# Designing a minibinder for 6,7-dimethyl-8-ribityllumazine synthase

The target is 6,7-dimethyl-8-ribityllumazine synthase from Schizosaccharomyces pombe.

Target sequence: MFSGIKGPNPSDLKGPELRILIVHARWNLQAIEPLVKGAVETMIEKHDVKLENIDIESVPGSWELPQGIRASIARNTYDAVIGIGVLIKGSTMHFEYISEAVVHGLMRVGLDSGVPVILGLLTVLNEEQALYRAGLNGGHNHGNDWGSAAVEMGLKALY

Starting binder: MKPLTIIDKLLLIAMIIFAAEFIKYKKKAKETDDKEKAIKYRVKARHARQKFIQTYNKFKRSQQ

Backbone model:
Amino acid sequence: MFSGIKGPNPSDLKGPELRILIVHARWNLQAIEPLVKGAVETMIEKHDVKLENIDIESVPGSWELPQGIRASIARNTYDAVIGIGVLIKGSTMHFEYISEAVVHGLMRVGLDSGVPVILGLLTVLNEEQALYRAGLNGGHNHGNDWGSAAVEMGLKALY
Amino acid sequence: MKPLTIIDKLLLIAMIIFAAEFIKYKKKAKETDDKEKAIKYRVKARHARQKFIQTYNKFKRSQQ
Repeated sequence: MFSGIKGPNPSDLKGPELRILIVHARWNLQAIEPLVKGAVETMIEKHDVKLENIDIESVPGSWELPQGIRASIARNTYDAVIGIGVLIKGSTMHFEYISEAVVHGLMRVGLDSGVPVILGLLTVLNEEQALYRAGLNGGHNHGNDWGSAAVEMGLKALY
Repeated sequence: MKPLTIIDKLLLIAMIIFAAEFIKYKKKAKETDDKEKAIKYRVKARHARQKFIQTYNKFKRSQQ
């Protein structure tokens, strides 16, 4: 076929040999559980990731995501990681400080380890926004996008 | 340098095994014309490299 005319769509990527880790917070499980489910189902159904190659772990809250991921990468082999958490803004600056620290921590763990870390942290103003981004109430489940991103980055990091 | 314990010697042996696996799968990835097989071998090589690094870190800690 003609080279360079049409490249494959990223949604056509297949990663049956990829090992993927999901680490999720335990606060706001009503939103987190659908997000995790969406990521897992997308990786299996769209990208041929094998269920036995997907590990799921939890940490107390979003603050612990970077350390939890770092510890798991030190113990096991992974081709990509998805860090999933939900932070809901309160009446103080605590939300902004935690959000910034977690985002920087996730970026650092990925760059330092060489294992791609997908940003699955929702920073929202209320629970309704979190549920909507988790695919409830007519929303789009962002977990699906994170699943696809994990496969793409896991394959891209090979090169 | 501290004297090597039995566990240290086992860690060094494991490192040799993972290095050999890495070299093997890097070579297989380079030799194949099949794109799917090449991806499979590169993933296997990456896993071997990760295991090597993890084992090296355990060895470093035991030498503290």

Every structure and effect described here is computed, and none is measured.

## 1. H47R/K51H

Is H47R/K51H harmful or helpful to the complex? It is predicted to be harmful, so the starting design remains our baseline, the best so far. On the binder's second helix, H47 hydrogen-bonds to target D79 and lies against target R19 and T77, while binder K51 also rests on T77. Arginine may be too long, or repelled by R19, but the variant has no reliable modelled position and either substitution could be responsible.

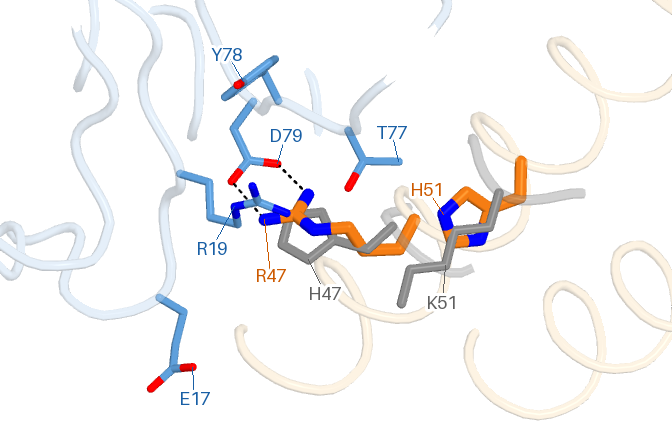
H47R/K51H is shown with target R19, T77 and D79, with old side chains gray, new ones orange and target residues blue. Here and below, any dashes link polar atoms that lie close in one sampled model; a bond that most other predictions lack is treated as absent in the text.

## 2. V43E/Q54D

Is V43E/Q54D better than the baseline, worse, or the same? Far worse, in the prediction. Binder V43 touches target E17 and L158, and binder Q54 hydrogen-bonds to the backbone of target I73 and N76. The new contacts are uncertain, but glutamate could repel E17, and the short aspartate lacks glutamine's hydrogen-bond donor.

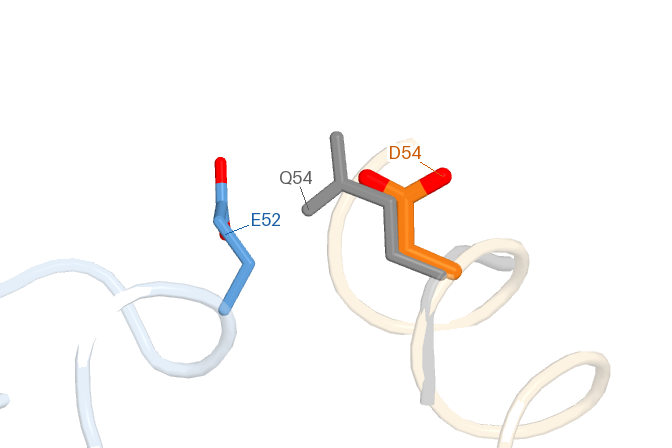
Q54D is shown with target E52, the old binder overlaid on the new pose.

## 3. H47N/Q54W

Does H47N/Q54W hurt or help binding? It hurts predicted binding badly, leaving no trustworthy arrangement. Asparagine may fall short of target D79, and bulky tryptophan may not fit where glutamine meets the target backbone.

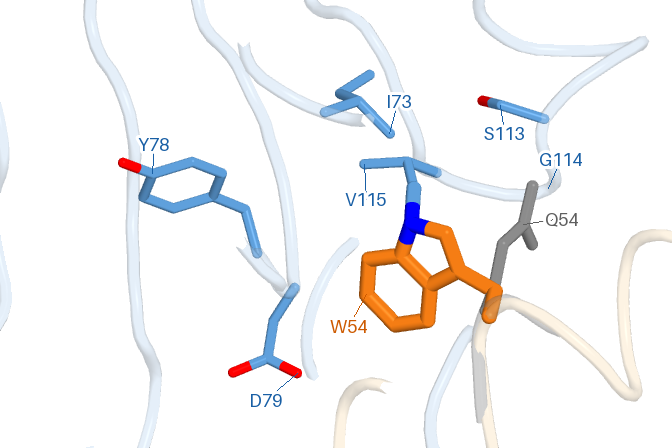
Q54W is shown with target I73, Y78 and V115, the old binder overlaid on the new pose.

## 4. R42V/H47P

What does R42V/H47P do to binding? It greatly weakens predicted binding, and the binder's placement becomes uncertain. Valine lacks the reach of binder R42, which lies against target L158 and Y159. Proline removes the histidine that bonds to target D79 and probably distorts the helix too.

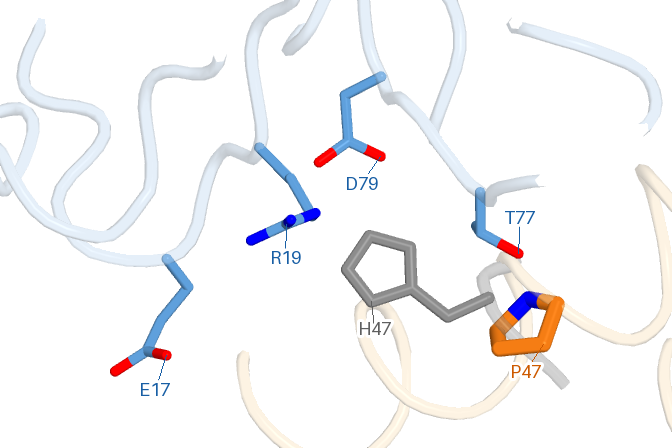
H47P is shown with target E17, R19, T77 and D79.

## 5. I39V/Q50M

Is I39V/Q50M bad news for binding? Yes, the prediction is worse. Methionine keeps glutamine's contact with target T77 but loses its hydrogen bond to the backbone of target Y78, a plausible cost. Binder position 39 only grazes the target with either side chain. Elsewhere, binder K44 gains a salt bridge to target E17, but binder R42, K51 and Q54 each lose packing.

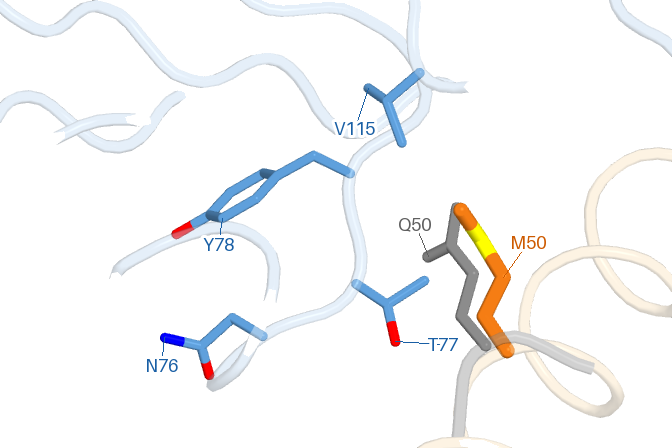
Q50M is shown with target N76, T77, Y78 and V115.

## 6. Q50T/Q54I

Which direction does binding move with Q50T/Q54I? Downward, as modelled. Threonine still touches target T77 and isoleucine meets target N76, but both glutamines' hydrogen bonds to the target backbone disappear. Binder R42 also loses target Y159, and binder K51 loses T77. A new salt bridge from binder K44 to target E17 apparently cannot compensate.

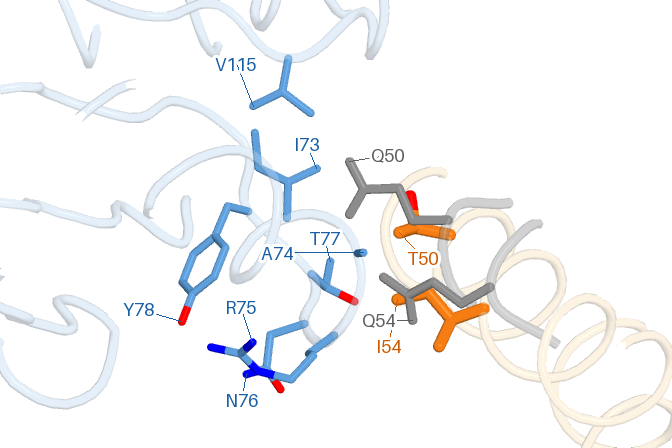
Q50T/Q54I is shown with target I73 through Y78.

## 7. R46L/Q54I

Is R46L/Q54I harmful or helpful? It is predicted to be very harmful, with no dependable placement. Binder R46 forms a salt bridge with target D79, hydrogen-bonds to the backbone of target G154 and leans on target L158. Leucine can make neither polar interaction, which may explain the drop, though Q54I also removes hydrogen bonds.

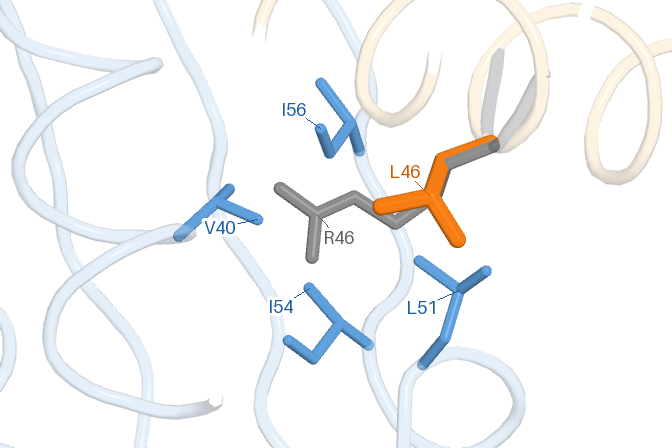
R46L is shown with target V40, L51, I54 and I56, the old binder overlaid on the new pose.

## 8. A38D/K44R

Is A38D/K44R better than the baseline, worse, or the same? It is predicted to be better and becomes the new baseline. Neither original residue touches the target steadily. Now binder D38 hydrogen-bonds to target Y159, and binder R44 forms a salt bridge with target E17. The benefit probably comes from adding polar contacts while keeping the existing ones, though we cannot divide the credit.

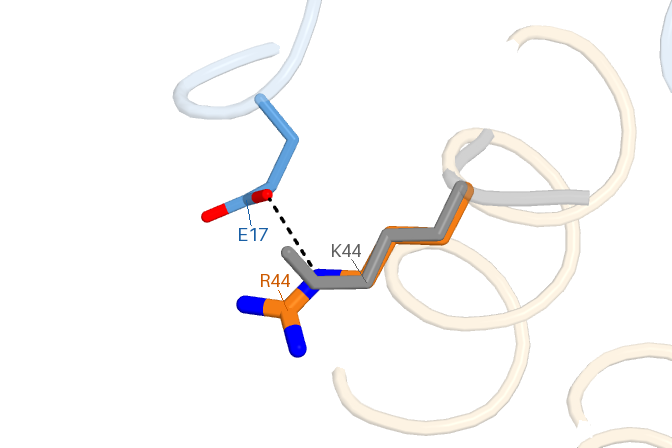
K44R is shown with target E17.

## 9. L11R/Q54I

Does L11R/Q54I hurt or help? It helps predicted binding, and both substitutions carry forward. Binder I54 trades backbone hydrogen bonds for packing against target A74 and N76, while binder H47 loses touch with target T77. Position 11, on the binder's first helix, has no steady target contact before or after. Isoleucine may suit the small, nonpolar A74, but it also appears in variants that fare worse, so the accompanying residues seem to matter.

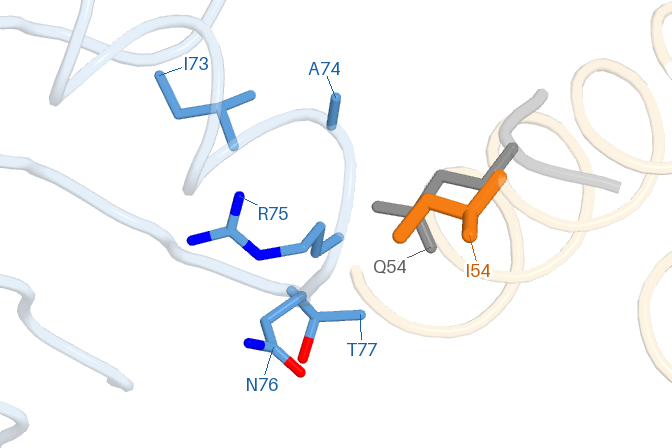
Q54I is shown with target I73 through T77.

## 10. E21Q/K35E

What does E21Q/K35E do to binding? Nothing notable: predicted binding holds steady, and the baseline stays. Binder position 21 still has no steady partner, while binder E35 now brushes target I5, K6 and P8. Binder T32, D33 and D38 also pick up target F2. These contacts near the target's N-terminus seem to add little.

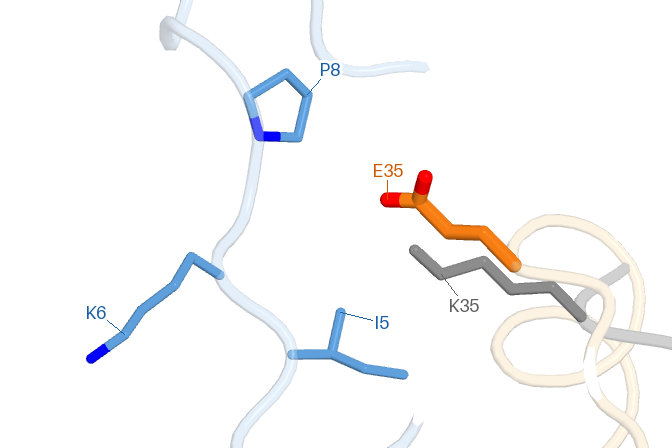
K35E is shown with target I5, K6 and P8.

## 11. R42W/V43E

Is R42W/V43E bad news? Yes, predicted binding is far worse, and the new contacts cannot be trusted. Glutamate again brings negative charge to a position beside target E17. Tryptophan may also fit poorly where the flexible binder R42 meets target L158 and Y159.

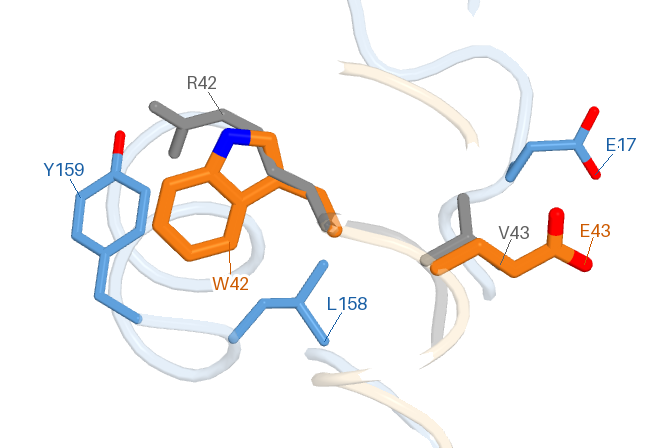
R42W/V43E is shown with target E17, L158 and Y159, the old binder overlaid on the new pose.

## 12. V43I/I54Q

Which way does binding move with V43I/I54Q? Downward, in the prediction. Binder I43 keeps target E17 and L158 and adds target L18. Glutamine recovers its bonds to the backbone of target I73 and N76, and binder H47 regains target T77. These contacts do not explain the decline.

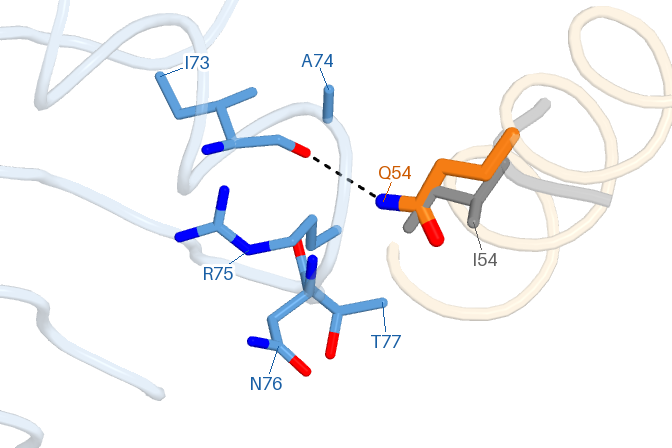
I54Q is shown with target I73 through T77.

## 13. K9Y/V43I

Is K9Y/V43I harmful or helpful? Helpful, as computed, and both substitutions join the baseline. Isoleucine's extra carbon again extends the contact from target E17 and L158 to L18, plausibly filling nonpolar space better than valine. Binder position 9 has no steady target contact as lysine or tyrosine. It could still act indirectly, and the previous variant shows that V43I does not guarantee a gain.

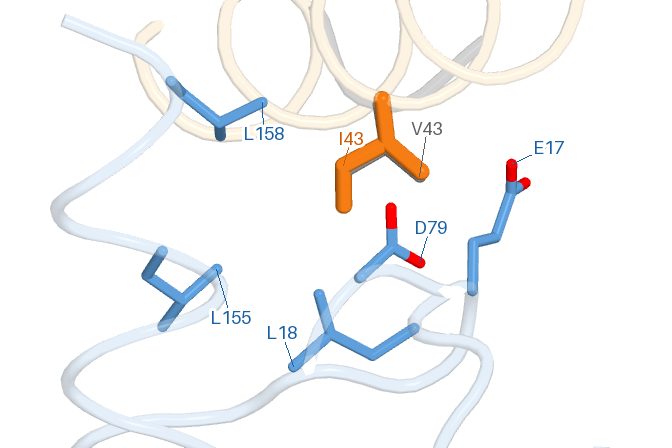
V43I is shown with target E17, L18 and L158.

## 14. K40R/R42F

Is K40R/R42F better than the baseline, worse, or the same? It is predicted to be far worse. Binder R40 adds a salt bridge to target E17, which lysine only touches. Binder F42 keeps target L158 but loses target Y159, and binder D38's bond to Y159 goes too. Binder R46 and H47 also lose packing against target L158 and D79, respectively, suggesting a disturbance along the helix that outweighs the new bridge.

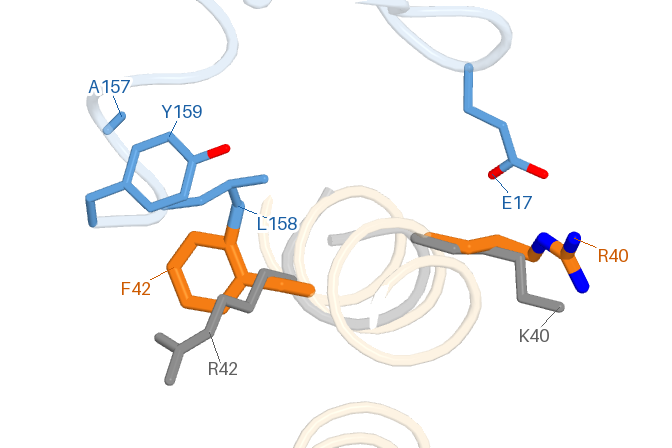
K40R/R42F is shown with target E17, L158 and Y159.

## 15. R44N/R46K

Does R44N/R46K hurt or help? It hurts predicted binding severely. Asparagine gives up the salt bridge to target E17. Binder K46 still touches target L158 and finds the backbone of target A157, but loses arginine's links to target D79 and G154. Positive charge alone may be insufficient here, since arginine's broad tip can engage several partners at once.

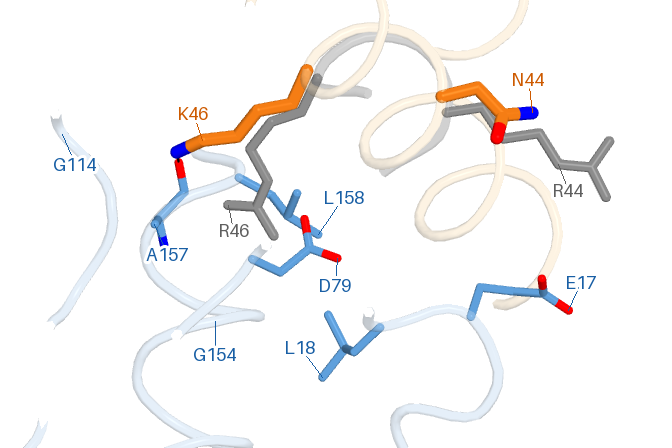
R44N/R46K is shown with target E17, D79, G154, A157 and L158.

## 16. R44K/I54Q

What does R44K/I54Q do to binding? Predicted binding stays about the same, so the baseline is kept. Lysine loses the bridge to target E17. Glutamine replaces isoleucine's packing across target A74, R75 and N76 with backbone bonds to target I73 and N76, while still touching A74. Binder H47 regains target T77. The changes may cancel, or each may be small.

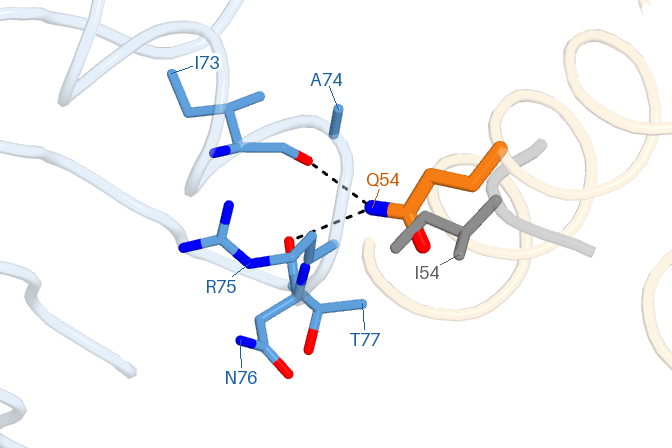
I54Q is shown with target I73 through T77.

## What the target wants

The best design comes from variant 13 and carries K9Y/L11R/A38D/V43I/K44R/Q54I. Its interface is modelled with confidence, and it is predicted to bind far better than the start.

Final binder: MKPLTIIDYLRLIAMIIFAAEFIKYKKKAKETDDKEKDIKYRIRARHARQKFIITYNKFKRSQQ

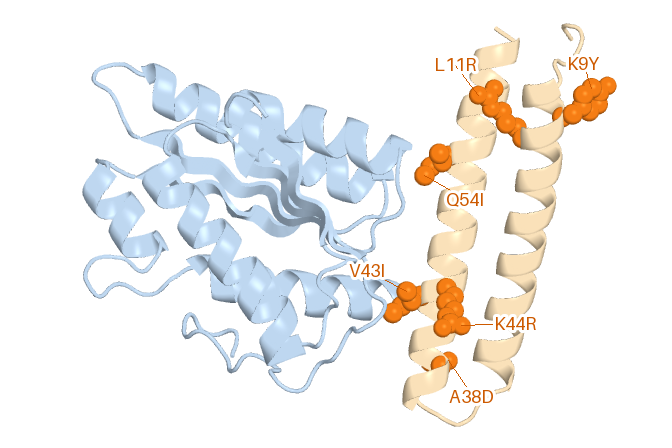
The final complex is shown with the target pale blue, the binder pale orange and side chains that differ from the start as orange spheres.

The predictions favor a binder whose second helix keeps a polar core: R46 and H47 for target D79, and Q50 for the backbone of target Y78. Around it, binder R42 covers target L158 and Y159, binder K40 meets target E17, and binder K51 meets target T77.

They also favor a branched nonpolar residue at binder position 43, against target L18 and L158, along with binder D38 to bond with target Y159 and binder R44 to pair with target E17. Binder position 54 accommodates either isoleucine's packing or glutamine's hydrogen bonds, depending on context.

They disfavor acid at binder position 43, aromatics or valine at 42, aspartate or tryptophan at 54, and the replacements tried at 46, 47 and 50. Because every variant changes two residues, each of these preferences remains an inference.